The starting design was a helical minibinder of 73 residues, modelled against a kinase from an unclassified Caudoviricetes virus. Structures and outcomes here were computed rather than measured, so every effect on binding is a prediction.

Target sequence: MNMFTTKDTTFAMMVGLPGSGKSTYAMAVLEQNPEMVYISTDALVQERADALGLTYDDVWPDYIAEATKLCNEAFAAARKAGAPILWDQTNLGVKKRRGLLSQVPKSYTTVALYFEVDEELRQQRIANRPGKTIPEHIDRSMVASYVRPSHEEGFDMLVDVVGVMNYLVPA

Starting binder: MLSEEQREFLKVAFSDDEEEFEELERALEELLEEGELEPNAVGSVLMAIMEIGPDDEKPYKNAREFLEFILSQ

Predicted complex (target, then binder):
Amino acid sequence: MNMFTTKDTTFAMMVGLPGSGKSTYAMAVLEQNPEMVYISTDALVQERADALGLTYDDVWPDYIAEATKLCNEAFAAARKAGAPILWDQTNLGVKKRRGLLSQVPKSYTTVALYFEVDEELRQQRIANRPGKTIPEHIDRSMVASYVRPSHEEGFDMLVDVVGVMNYLVPA
Amino acid sequence: MLSEEQREFLKVAFSDDEEEFEELERALEELLEEGELEPNAVGSVLMAIMEIGPDDEKPYKNAREFLEFILSQ
């Protein structure tokens, strides 16, 4: 289903813990919607690491500020151009999500794409990522901070991505 | 003390809320000075700050309590 083709310009915010499947879904969306501006600090850090023959963890401390700046600049350019946007970050808390939404022009249709998976599967996925690690107490902080997006925050549409995928492609 | 790169990260991450940037910077410096945060753990805490941010469920500007929550997990 391609909910991103339309008359309206879409701003899609991805919401989910590490290991919840956001990147896989993002690639599928971008394949069918090559005009969307993809904004992801993870992608920039990983791209830099790949170019240098290093790991994500090796690059993150020295590059994350620049990656964040580049993402902010890409966002500003995309909204000025009226381009559709896929914002791929964890976006766990309500305050951060509302701050980002306040910068989105009213002409956009805003979509929250949220990813809720079994914790056992999520932990397995995290453990299988060479070179990209999360300290346990940081992950616990993320879990404790996650708030499912709601319409009261200002989204036009909320999508339970994992729930939809499970319905369409049952195990 | 936070490095120049660490300060730049906070400034960029909170560019739309200078007050929150200043409060987080101050709280991090205080925790480091008090020995509650080890210098080699700052990177992990910065990752948590980026991924979480202060919660709307706590509307007061208390960066110290937010960081203590992260450290307590």

The binder's first helix laid Phe9 and Val12 along the target helix bearing Ile64, Ala65, Thr68 and Lys69. Its third helix crossed the middle of the site, with Met47 on the target's Trp60, Ala48 on Ile138, Glu51 hydrogen bonded to Thr90, and Ile52 against Ser141, Met142 and Ser145. Near the binder's C-terminus, Phe69 and Gln73 also leaned on the helix carrying Ser141, while Glu20, in the second helix, formed a salt bridge with the target's Lys95.

With E5Q and S44A, predicted engagement of the target improved over the starting design. The binder's Glu5 had sat close to another negative charge, the target's Asp62, and neutral Gln5 formed a hydrogen bond there instead. Ala44 packed on the target's Ile138 as serine had. Relief from repulsion and a more hydrophobic contact were both plausible contributors, and the pair became the working design.

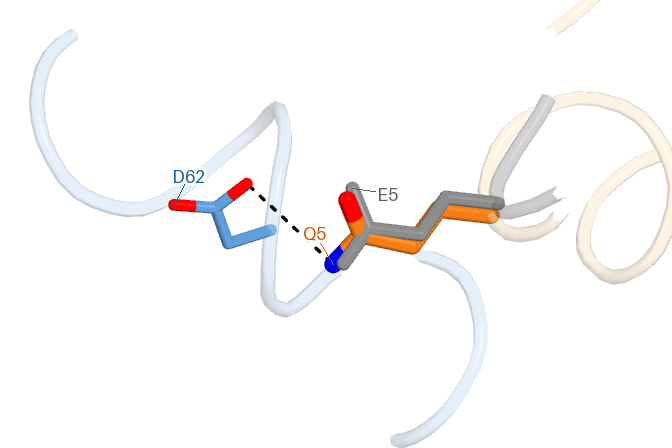
E5Q beside the target's Asp62, with the old side chain in gray, the new one in orange and target residues in blue. Here and below, any dashes link polar atoms that lie close in one sampled model; the discussion ignores those that don't recur across predictions.

The binder was then altered by A13G and F69A, and its predicted grip loosened sharply. Ala13 had only grazed the target's Thr68, whereas Phe69 had covered Ser141 and Ala144. The variant could not be placed on the target with confidence. Removing a large ring and putting flexible glycine in a helix could each have done harm, and neither was kept.

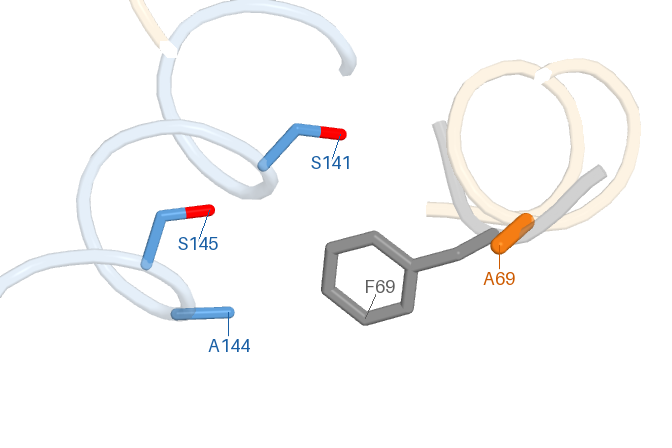
F69A with the target's Ser141, Ala144 and Ser145.

The predicted outcome of Q73W was a loss. Tryptophan at the binder's tail retained glutamine's contacts with the target's His137, Arg140 and Ser141 and reached Ala144 too. Elsewhere, some contacts appeared, but the binder's Gln5 lost its hydrogen bond to Asp62 and Glu51 lost a backbone bond to Thr90. The bulky ring may have shifted the whole binder, so Gln73 stayed.

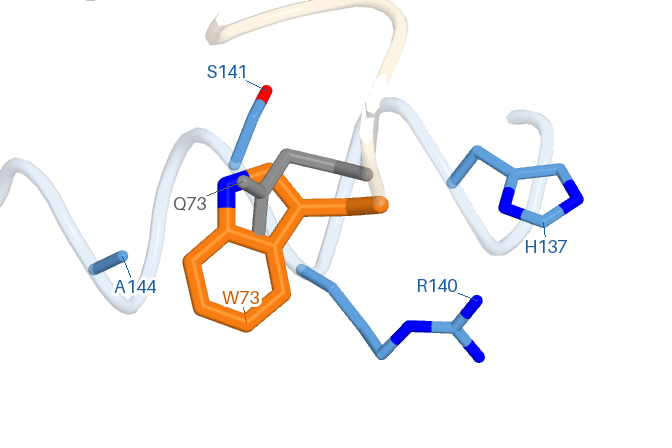
Q73W with the target's His137, Arg140, Ser141 and Ala144.

I52P with Y60F left modelled engagement far below that of the working design. The binder's Ile52 had packed on the target's Ser141, Met142 and Ser145, while Tyr60, in a loop, had just brushed Ser145. No reliable pose emerged. Proline lacks a backbone NH and could have distorted the third helix, though the missing tyrosine hydroxyl may also have mattered.

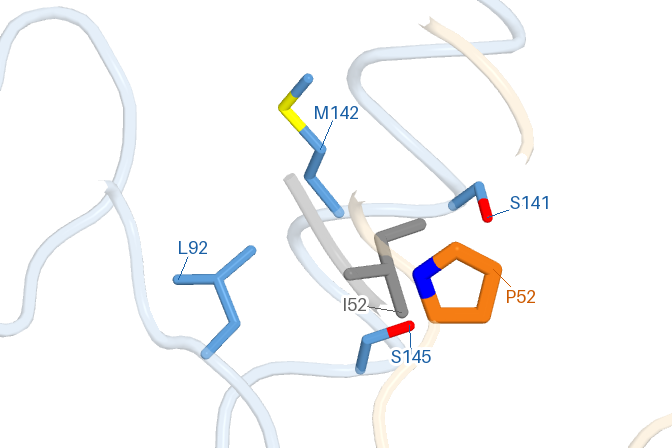
I52P with the target's Leu92, Ser141, Met142 and Ser145.

Trimming the first helix with V12A tightened the predicted grip. Alanine gave up valine's contact with the target's Lys69 but still packed on Thr68 and kept a backbone hydrogen bond to Asn72. The binder's Phe9 now reached Trp60, and Ala13 and Phe14 reached Lys96, although Gln5 and Met50 lost contacts. A smaller, helix-friendly residue probably let this helix settle more comfortably, and V12A joined the working design.

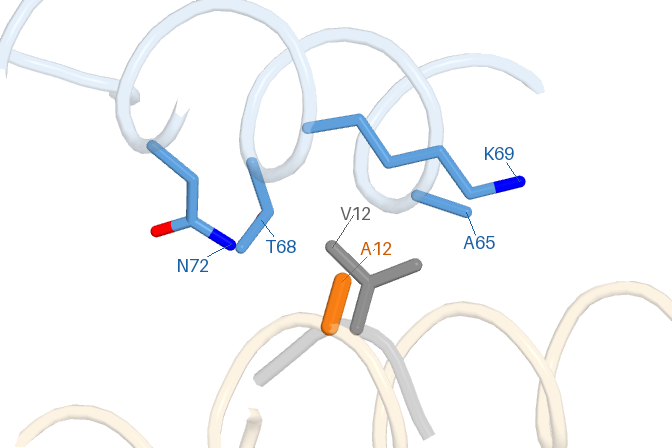
V12A with the target's Ala65, Thr68, Lys69 and Asn72.

For Y60P with Q73T, the computed result was a large loss. In the working design, the binder's Tyr60 formed a hydrogen bond with the target's Ser145, and proline offered no lasting contact in its place. Thr73 kept the backbone bond to Arg140 and the packing on Ser141 but let go of His137. Either shortened side chain could have weakened the hold on this target helix.

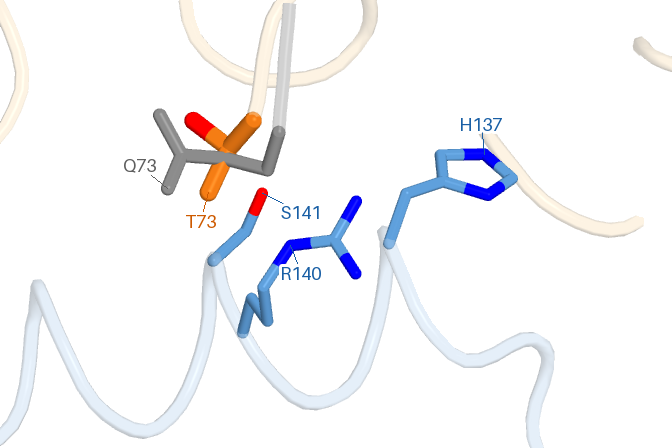
Q73T with the target's His137, Arg140 and Ser141.

S15G greatly reduced predicted engagement. Ser15, in the loop after the binder's first helix, had made only glancing contact with the target's Asn72, and glycine made no stable contact. Despite gains elsewhere, the neighboring Asp16 lost its hydrogen bond to the target's Gln103, and Phe9 left Trp60. Serine may have mattered mainly by holding the loop in shape.

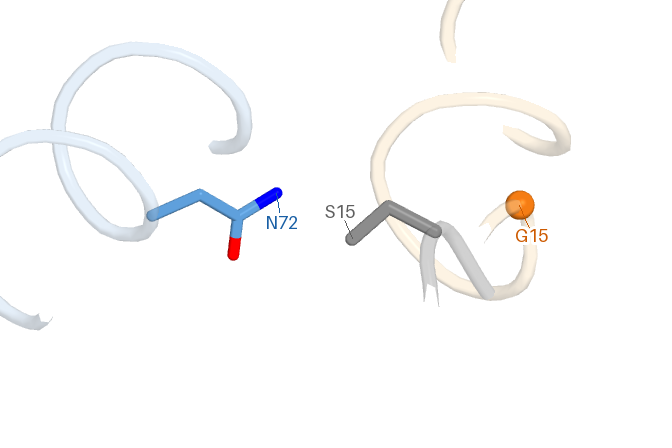
S15G with the target's Asn72.

Introducing Q5E and M50K kept the modelled grip about as it was. Glu5 packed on the target's Asp62 in place of glutamine's hydrogen bond to that residue's backbone. In the third helix, Lys50 kept methionine's packing on the target's Thr41, added a hydrogen bond to it and reached Ile64, as suits a long chain with a polar tip. The effects may have cancelled, or both been small. The working design was unchanged.

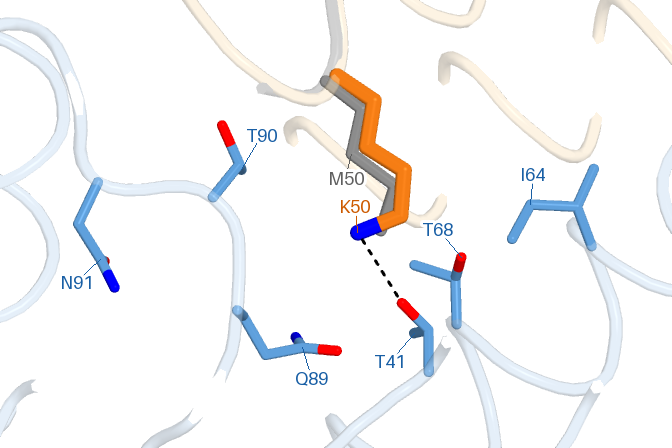
M50K with the target's Thr41, Ile64, Thr68, Gln89, Thr90 and Asn91.

F9Y and V45A together produced a predicted loss. Tyr9 kept phenylalanine's contacts with the target's Trp60, Ile64 and Ala65 and added Thr68, while Ala45 gave up valine's faint touch on Ile138. The binder's Ala13 and Phe14 also came away from Lys96. The added hydroxyl may have displaced the first helix, or the smaller residue may have left the third less well supported.

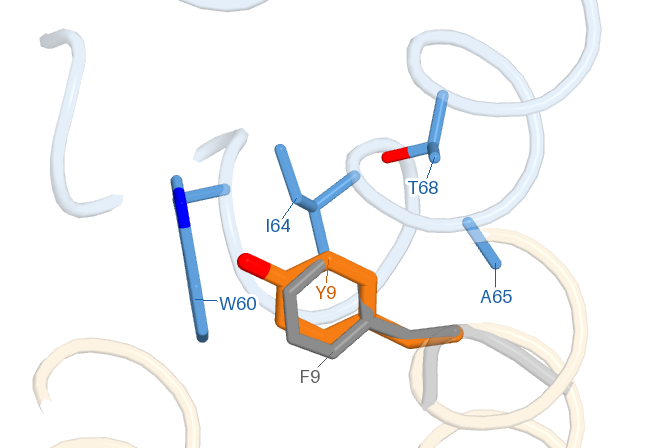
F9Y with the target's Trp60, Ile64, Ala65 and Thr68.

Computed engagement fell steeply with E20Q and P59N. Neutralizing the binder's Glu20 removed its salt bridge with the target's Lys95, and the bridge from Glu8 to the target's Lys69 also disappeared. Asn59 bonded to the backbone of the target's Ala144, where proline had merely skimmed Ser145. That bond apparently could not offset the lost charge pairs, a more flexible loop, or both.

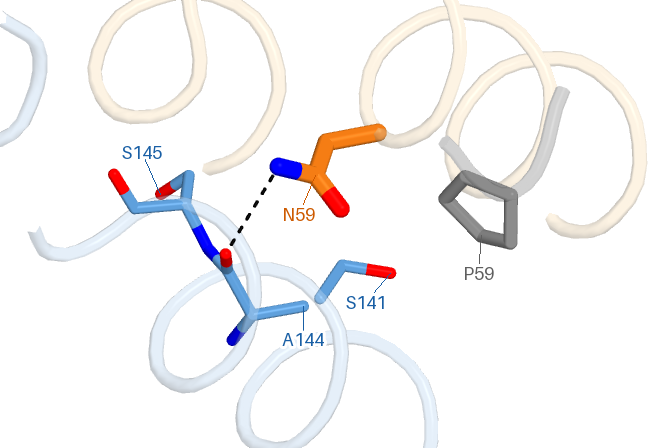
P59N with the target's Ser141, Ala144 and Ser145, the old binder overlaid on the new pose.

The substitutions Q5F and M47I loosened the predicted grip. Phe5 traded a hydrogen bond for packing on the target's Pro61 and Asp62, and Ile47 added Ile138 to methionine's contact with Trp60. The binder's Phe9, however, lost Trp60. A ring beside an acidic residue, or a branched side chain within a helix, may have been a poor fit despite the extra packing.

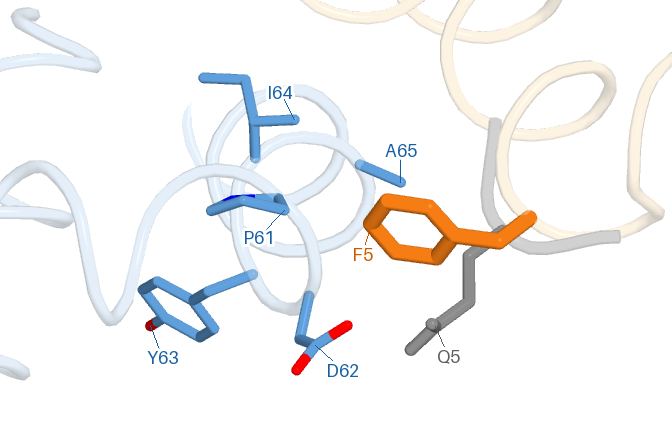
Q5F with the target's Pro61, Asp62, Tyr63, Ile64 and Ala65.

The modelled outcome of I52M was a large loss. Methionine touched the same target residues as isoleucine, Ser141, Met142 and Ser145, but the backbone hydrogen bond to Gly93 vanished, as did the salt bridge between the binder's Asp56 and the target's Lys95. Isoleucine's compact, branched shape seems to have positioned this region in a way that a flexible chain could not.

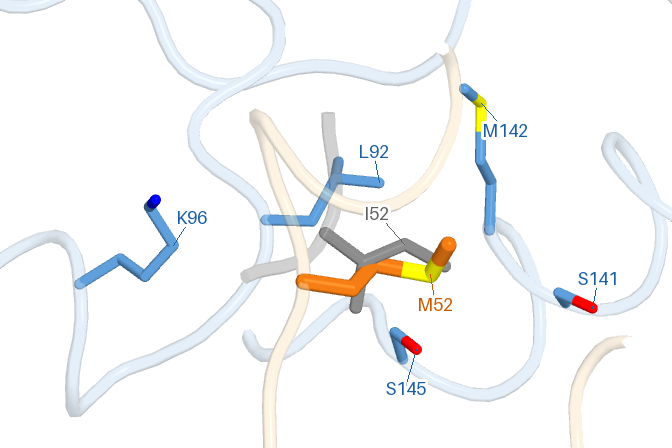
I52M with the target's Leu92, Lys96, Ser141, Met142 and Ser145.

A44R lowered predicted engagement relative to the working design. Arginine preserved alanine's packing on the target's Pro135 and Ile138 and added hydrogen bonds to Thr133, so the contacts alone did not explain the decline. Confining a long, charged side chain beside a hydrophobic patch may have cost more than those bonds returned.

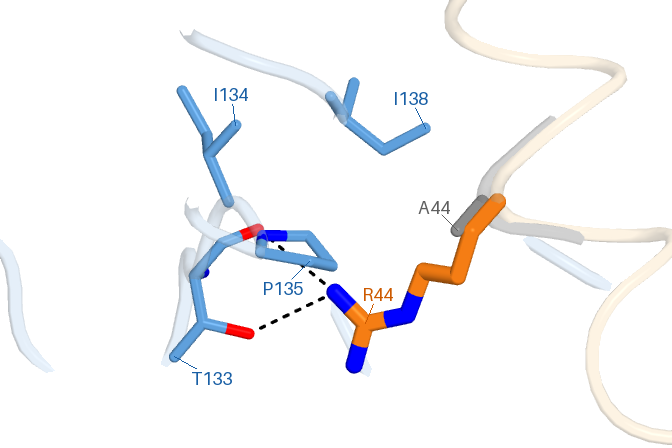
A44R with the target's Thr133, Ile134, Pro135 and Ile138.

When the binder received A13M and E65S, its predicted grip tightened. Met13 lost alanine's backbone bond to the target's Lys96 and only grazed Thr68, while position 65, in the fourth helix, made no persistent target contact before or after. Phe14 left Lys96, but the binder's Ala12 gained packing on Lys69, Met47 on Ile138 and Met50 on Ile64. The benefit looked indirect and could not be assigned to either substitution. Both were carried forward.

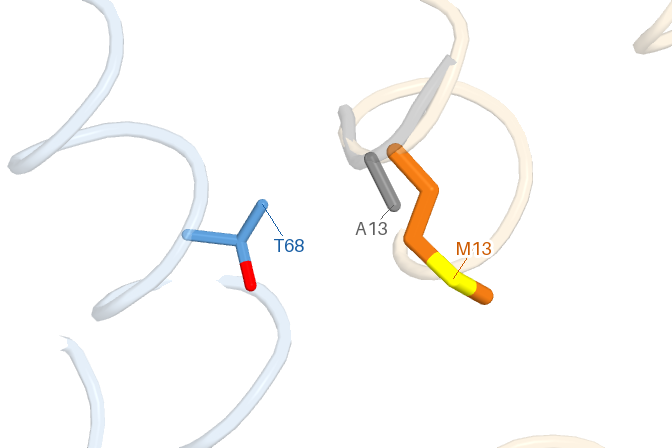
A13M with the target's Thr68.

For M50F, the computed effect was a large loss. Phenylalanine kept the backbone hydrogen bond to the target's Lys96 but packed on Thr41 instead of Ile64. Since lysine had been tolerated here, albeit alongside Q5E, the site seemed to suit a slender, flexible chain better than a rigid ring.

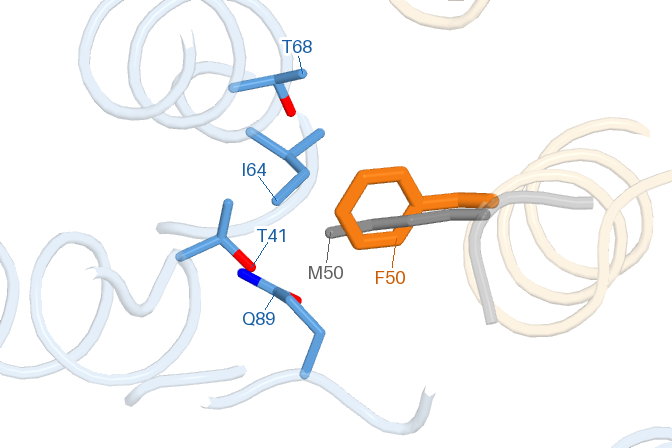
M50F with the target's Thr41, Ile64, Thr68 and Gln89.

The best design overall carried E5Q, V12A, A13M, S44A and E65S. It was predicted to engage the target far better than the start, with a confidently modelled interface.

Final binder: MLSEQQREFLKAMFSDDEEEFEELERALEELLEEGELEPNAVGAVLMAIMEIGPDDEKPYKNARSFLEFILSQ

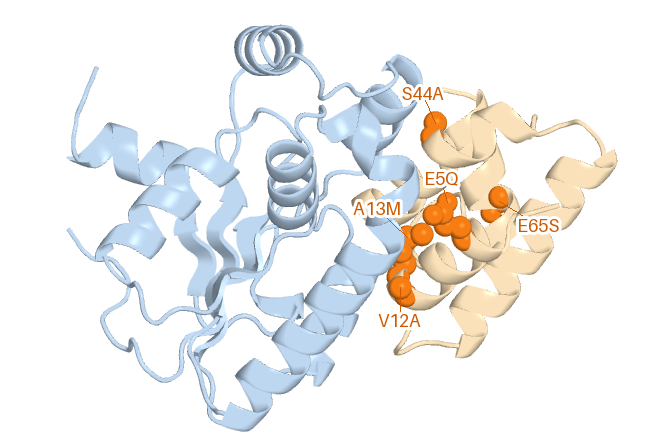
The final complex, with the target in pale blue, the binder in pale orange and side chains that differ from the start as orange spheres.

The predictions favored a binder with a closely fitted hydrophobic center. That meant Phe9 and Met47 around the target's Trp60, a flexible chain at position 50 near Ile64, branched Ile52 against Met142, and Phe69 over Ser141 and Ala144. Small residues suited binder positions 12, facing Thr68, and 44 and 48, facing Ile138.

Around that center, the favored design paired the binder's Glu8 with the target's Lys69, and Glu20 and Asp56 with Lys95. Its hydrogen bonds ran from Gln5 to Asp62, Asp16 to Gln103, Glu51 to Thr90, Tyr60 to Ser145 and the Gln73 backbone to Arg140. Single substitutions argued against glycine at 15, arginine at 44, phenylalanine at 50, methionine at 52 and tryptophan at 73, and paired ones suggested caution about adding or removing prolines. On this target, the models favored preserving shape and backbone geometry over simply adding contacts.